Engineer: The target is a winged helix-turn-helix domain-containing protein from Gammaproteobacteria.

Target sequence: ITLPRAAYEMLVAFVTNPGEILSRERLLRMLSARRVDNPDLRTVDVLIRRLRHKLRADLLVTQHGEGYFLAADVY

Starting antibody Fv, numbered sequentially along each chain: VH: QVQLVQSGAEVKKPGSSVKVSCKASGGSLRGYNVSWVRQAPGQGLEWMGGIAVIAGKTNYAQKFQGRVTITADESSAYMELSSLRSEDTAVYYCATTPPDTPREAFDYWGQGTLVTVSS VL: DIQMTQSPSTLSASVGDRVTITCRASQNVYDILAWYQQKPGKAPNLLIYKADNLYTGVPSRFSGSGSGTEFTLTISSLQPDDLATYYCQQGFRGSTFGQGTKVEVK

Here is the predicted structure of the unmutated complex.
Amino acid sequence: ITLPRAAYEMLVAFVTNPGEILSRERLLRMLSARRVDNPDLRTVDVLIRRLRHKLRADLLVTQHGEGYFLAADVY
Amino acid sequence: QVQLVQSGAEVKKPGSSVKVSCKASGGSLRGYNVSWVRQAPGQGLEWMGGIAVIAGKTNYAQKFQGRVTITADESSAYMELSSLRSEDTAVYYCATTPPDTPREAFDYWGQGTLVTVSS
Amino acid sequence: DIQMTQSPSTLSASVGDRVTITCRASQNVYDILAWYQQKPGKAPNLLIYKADNLYTGVPSRFSGSGSGTEFTLTISSLQPDDLATYYCQQGFRGSTFGQGTKVEVK
């Protein structure tokens, strides 16, 4: 998988917590803890879009007003 | 483009329940979140809750927790509100949030369903 | 719950005026803020999403700005079609609408 390190770390968070909603704020805190460029929510959006492109699009699900989760047994 | 068509107006007595439907045409609700938003006469908009259609996972506004149930499939969404009171008289809208990353805004709206609660 | 407070509640303006409506969130909502227009008897229409993105088909006289807790909707030159009630909405934690701003003819 040819992902930036930040996208890879997000993927690991989702894979190790299937079905758990990871909030945008939690994802942003994760990125901020490892970076000096002071990322914002647009950075989270870009990384989510990249993960959806590499995964099946319907596996990484948006829950309105909460965040994202990996749908373990949707199919 | 998805179009949302809601069920017709209802008149209900206090203490009863109402179920409003929202049917998608011209597309599928798969991947969408469908939310329910109500508006009492002369009042503002109030979000009641929503559902991530693909997984059937719901979230509800605290005010409605315990009284509202939202369900959906790829063609329709439903909202049921129980223990109706006169204060529940409102127009009820369904609205979508698209599957793409993440606007968290309601782009398509149903035409609204008037629910009148009177004794 | 995150409270959204709009200001003013009612605004009188003439065609051609610059109209500014503000929305304050009780907590940081980042840029997850949308604006809607609603005319009597109709469903709301999305104008702006993610604070400053113009929704498809919306006239360019509408613009949005802000982040965090303070947001602004601007109509650069008010048109007759713009006489309506406007709502802000946060989508960061659940969803909450502001109480609305009615724009009326002066």

Analyst: Every structure and outcome here is a computed prediction, with no experimental measurement behind it.

Engineer: What does H:P102->E do in the heavy chain's CDR-H3?

Analyst: It ranks higher and becomes the parent for the next swap. Proline rests against target D45 and Y68. Glutamate still touches D45 and adds a salt bridge to target R49, so pairing with that basic helix residue probably explains the gain.

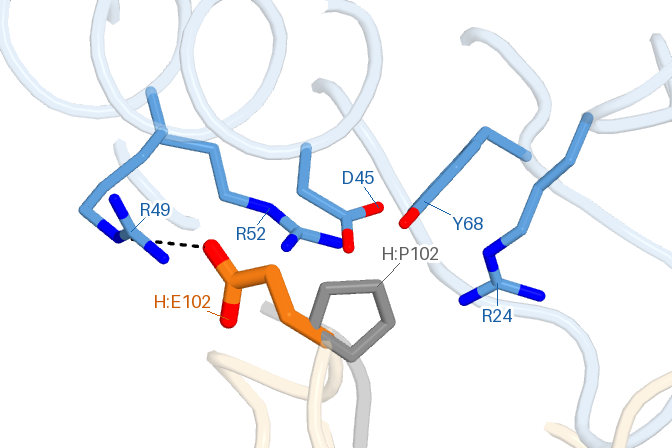
H:P102->E, with the old side chain gray, the new one orange, and target R24, D45, R49, R52 and Y68 blue. In every panel, a dashed line is a polar contact in that particular model; only those that persist from model to model count as bonds in the text.

Engineer: What about H:N33->S in CDR-H1 with the reversal H:E102->P?

Analyst: The calculation strongly disfavors the pair. Asparagine hydrogen-bonds to the target backbone at T62 and H64, while the shorter serine reaches only T62. Proline gives up the R49 salt bridge. Either loss could matter.

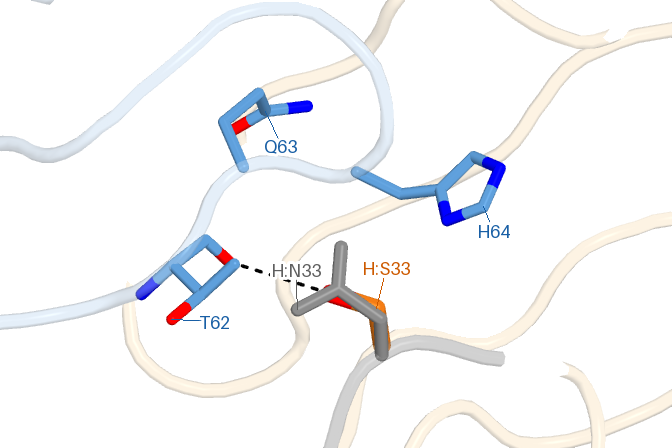
H:N33->S with target T62, Q63 and H64.

Engineer: And L:R93->K, in the light chain's CDR-L3?

Analyst: It ranks about level, so the parent stays. Arginine's salt bridge to target E25 disappears and lysine only grazes G65, suggesting that this bridge contributes little.

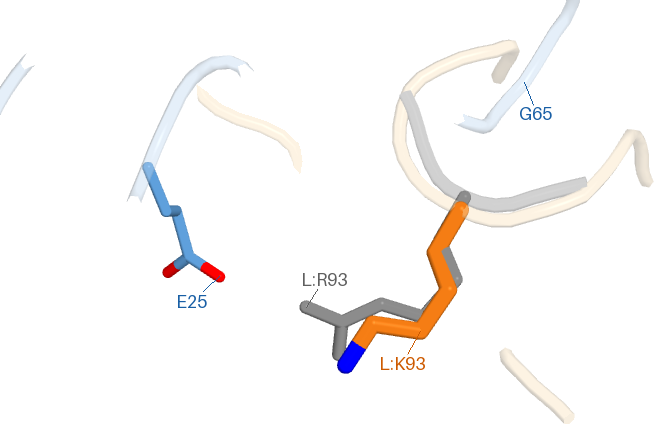
L:R93->K with target E25 and G65.

Engineer: How does L:Y30->R in CDR-L1 fare with L:S95->Y in CDR-L3?

Analyst: This variant is predicted to bind far worse. In the parent, L:Y30 lies against target L41 and L:S95 hydrogen-bonds to target H64. The variant cannot be placed reliably, so its contacts offer no explanation.

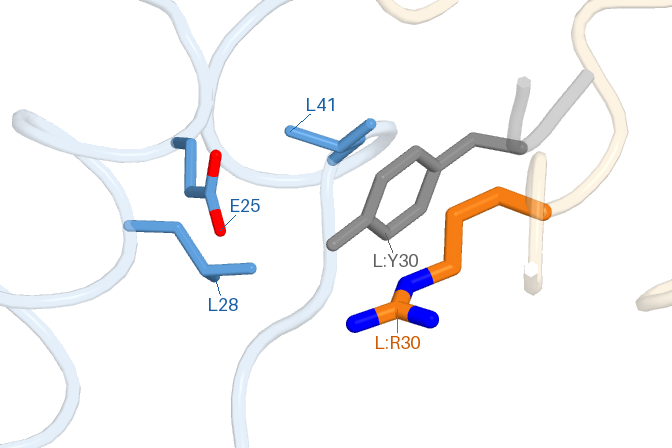
L:Y30->R with target E25, L28 and L41.

Engineer: Next is H:I54->F in CDR-H2 with H:D100->H in CDR-H3.

Analyst: That ranks far lower. Isoleucine touches target D58 and V61, whereas the larger phenylalanine meets A71 and D73. Histidine replaces a glancing contact with target R52 by engaging A57 and D58, and H:R30 loses its salt bridge to D58. The rearrangement may be costly, but neither swap can be singled out.

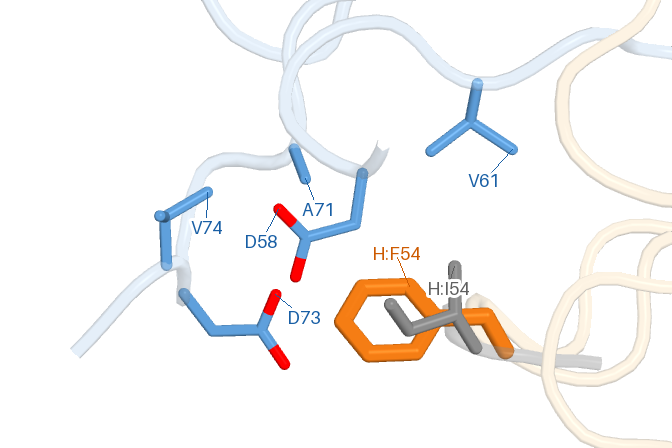
H:I54->F with target D58, V61, A71 and D73.

Engineer: What happens with H:P99->T in CDR-H3 plus L:Y30->S?

Analyst: Predicted binding improves greatly, and both swaps enter the parent. Proline only brushes target R52 and T62; threonine hydrogen-bonds to both through its backbone and lies against V61. Unlike proline, it has a backbone NH, which may help the loop pair with the target strand. H:T101 also gains backbone bonds to R52 and T62, while L:S30 keeps the L41 contact. Each swap's share is unknown.

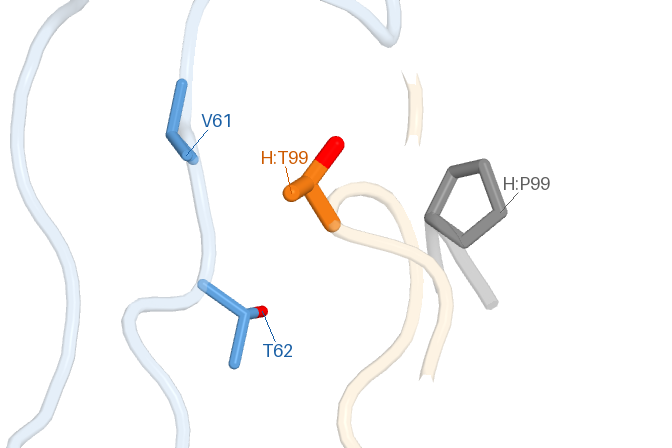
H:P99->T with target V61 and T62.

Engineer: How about L:S30->D with L:G94->P in CDR-L3?

Analyst: Together they are expected to reduce affinity sharply. Aspartate still touches target L41 but brings its negative charge near D45. Proline removes glycine's backbone hydrogen bond with target G65. Repulsion and the lost bond are both plausible costs.

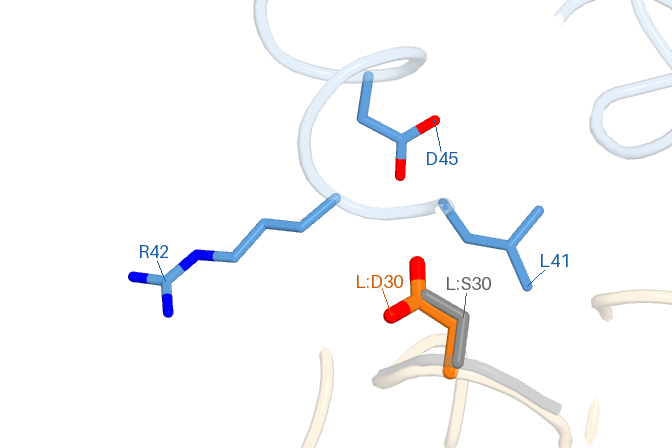
L:S30->D with target L41, R42 and D45.

Engineer: And H:T99->L with H:F106->S, both in CDR-H3?

Analyst: The variant ranks far below the parent. Leucine preserves threonine's backbone bonds and its contact with target V61, but serine loses the aromatic ring's packing against target H64. That makes H:F106->S the likelier cause, although other contacts also vanish and the swaps are not separated.

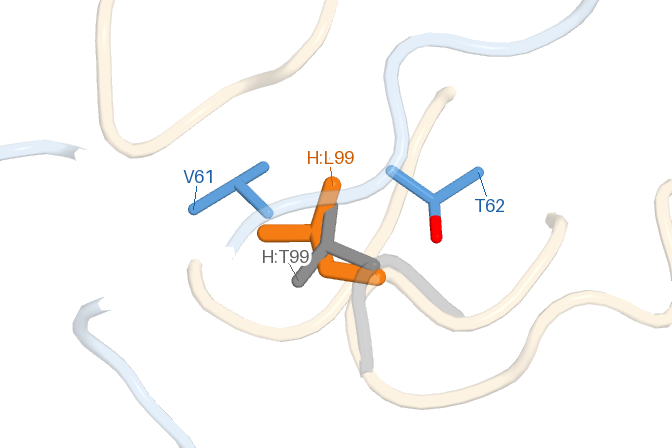
H:T99->L with target V61 and T62.

Engineer: What of H:T97->V in CDR-H3 with L:S30->R?

Analyst: The calculation disfavors it. Valine touches target H64 as threonine does, while arginine leaves L41 without finding a stable partner. A long cation may fit poorly near target R42, though valine could also contribute.

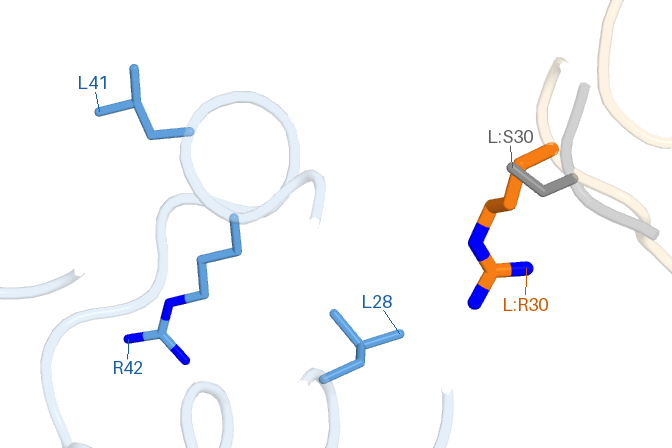
L:S30->R with target L28, L41 and R42.

Engineer: What does H:E102->H do alone?

Analyst: It is predicted to bind worse. In this parent, glutamate forms salt bridges with both target R49 and R52. Histidine keeps much of the packing and hydrogen-bonds to R49, but makes neither bridge. Negative charge therefore seems to matter beyond simply filling the site.

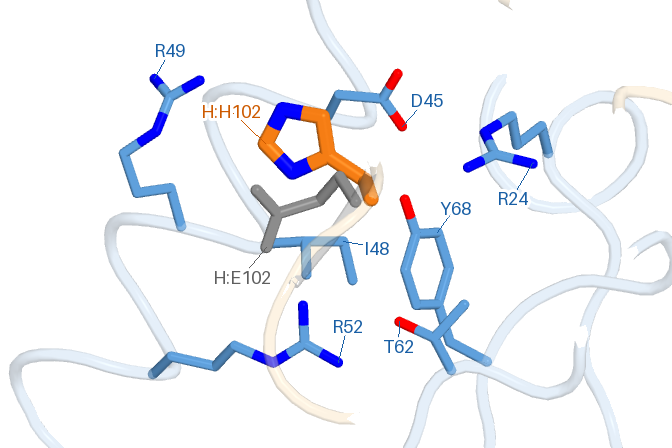
H:E102->H with target D45, R49, R52 and Y68.

Engineer: And L:S95->D?

Analyst: The ranking is essentially unchanged, and the parent keeps serine. Both residues touch and hydrogen-bond to target H64, so either small polar side chain appears to serve.

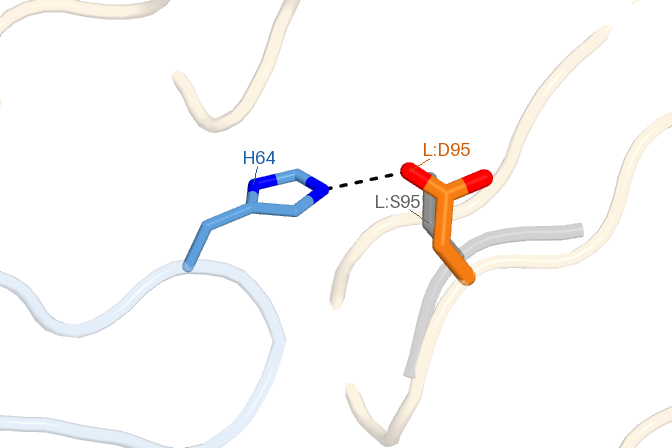
L:S95->D with target H64.

Engineer: How does H:A55->S in CDR-H2 do with H:E102->K?

Analyst: Expected affinity falls steeply. The parent's alanine meets target F69 and its glutamate pairs with R49 and R52, but the variant has no dependable modelled placement. Those arginines would plausibly repel lysine, though a cost from serine cannot be excluded.

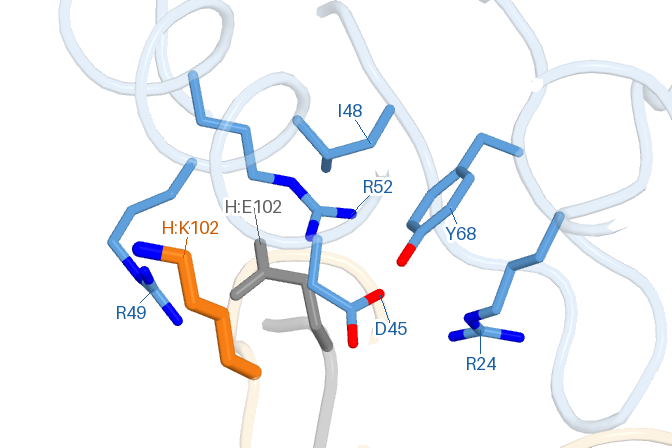
H:E102->K with target D45, R49, R52 and Y68.

Engineer: What about L:S30->H by itself?

Analyst: It ranks lower. Histidine touches target L41 just as serine does, yet neighboring L:D31 loses contact with target R42, and H:T97 and H:T101 lose contacts with H64 and R52. The bulkier ring may shift how the antibody sits.

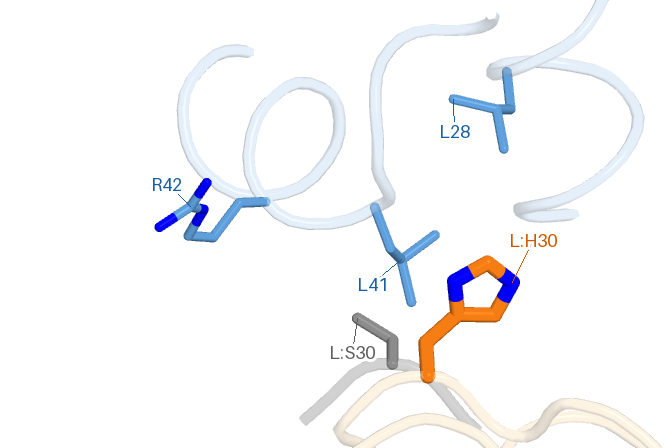
L:S30->H with target L28, L41 and R42.

Engineer: And H:N33->T?

Analyst: This swap is expected to reduce affinity. Threonine retains the bond to the target backbone at T62 and still touches H64, but loses the bond to H64's backbone. Serine lacks the same bond, suggesting that asparagine's amide is suited to spanning both sites.

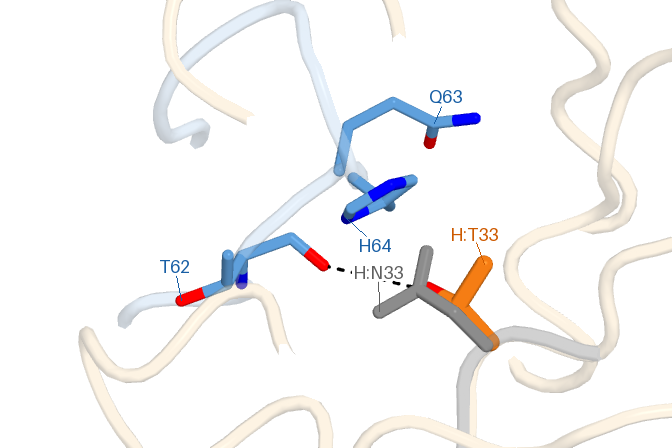
H:N33->T with target T62, Q63 and H64.

Engineer: What comes of H:A52->T with H:K57->R, both in CDR-H2?

Analyst: The calculation favors the pair, and both are carried forward. Alanine only skims target Q63, whereas threonine settles against F69. Arginine keeps lysine's contacts with target G19, I21 and F69, and trades a backbone hydrogen bond to Q63 for packing. H:N59 also exchanges a bond to Q63 for one to E66. Fuller packing may explain the gain, without either swap earning sole credit.

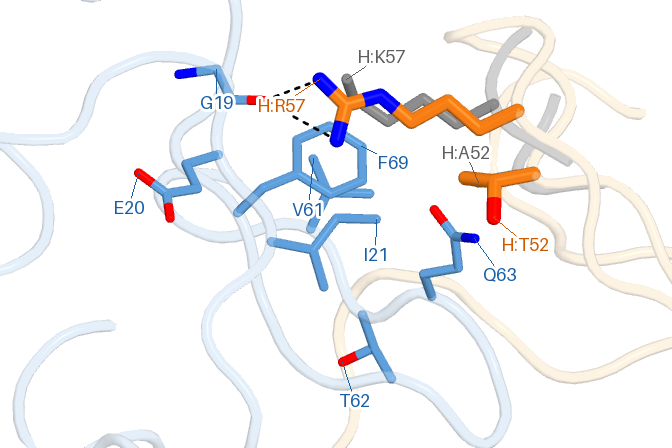
H:K57->R and H:A52->T with target G19, I21, Q63 and F69.

Engineer: And L:S30->L with L:D31->L in CDR-L1?

Analyst: They rank lower. L:L30 maintains contact with target L41, but L:L31 loses aspartate's contact with R42 and finds no lasting replacement. Leucine probably suits that charged neighbor poorly, and added bulk at L:30 may contribute.

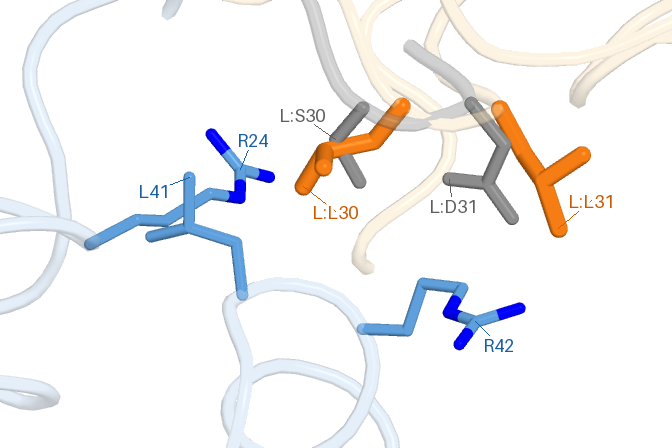
L:S30->L and L:D31->L with target R24, L41 and R42.

Engineer: Which design ranks highest overall?

Analyst: The one carrying H:A52->T, H:K57->R, H:P99->T, H:P102->E and L:Y30->S. It is predicted to bind far better than the start, with a confidently modelled interface.

Its sequence is: VH: QVQLVQSGAEVKKPGSSVKVSCKASGGSLRGYNVSWVRQAPGQGLEWMGGITVIAGRTNYAQKFQGRVTITADESSAYMELSSLRSEDTAVYYCATTPTDTEREAFDYWGQGTLVTVSS VL: DIQMTQSPSTLSASVGDRVTITCRASQNVSDILAWYQQKPGKAPNLLIYKADNLYTGVPSRFSGSGSGTEFTLTISSLQPDDLATYYCQQGFRGSTFGQGTKVEVK

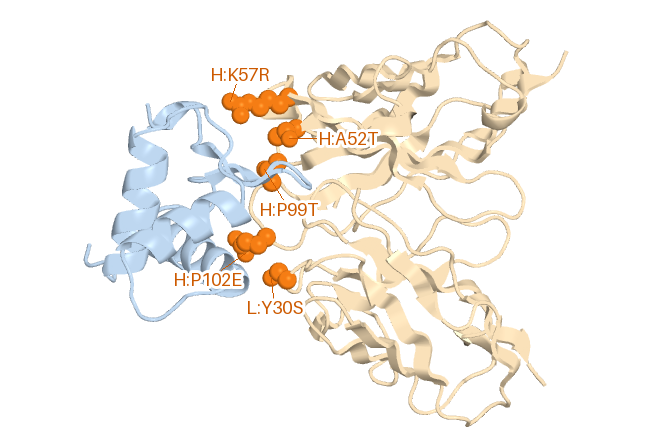
The final complex, with the target pale blue, the binder pale orange and side chains that differ from the start as orange spheres.

Engineer: So what does this target want from a binder?

Analyst: The predictions favor glutamate at H:102, facing target R49 and R52, and asparagine at H:33, reaching the target backbone at T62 and H64. Single swaps support both, along with serine over histidine at L:30 beside target L41.

Paired swaps suggest, less directly, an available backbone NH at H:99 beside target T62, an aromatic ring at H:106 against H64, glycine at L:94 beside G65, and threonine at H:52 with arginine at H:57 over F69. H:E104 also pairs with target R24 and H:W47 touches H64, though neither is varied. Lysine at L:93 and aspartate at L:95 are tolerated.

The calculation disfavors variants that remove or reverse the charge at H:102, put bulk or charge at L:30, place proline at L:94, or strip away the packing and hydrogen bonds around target H64.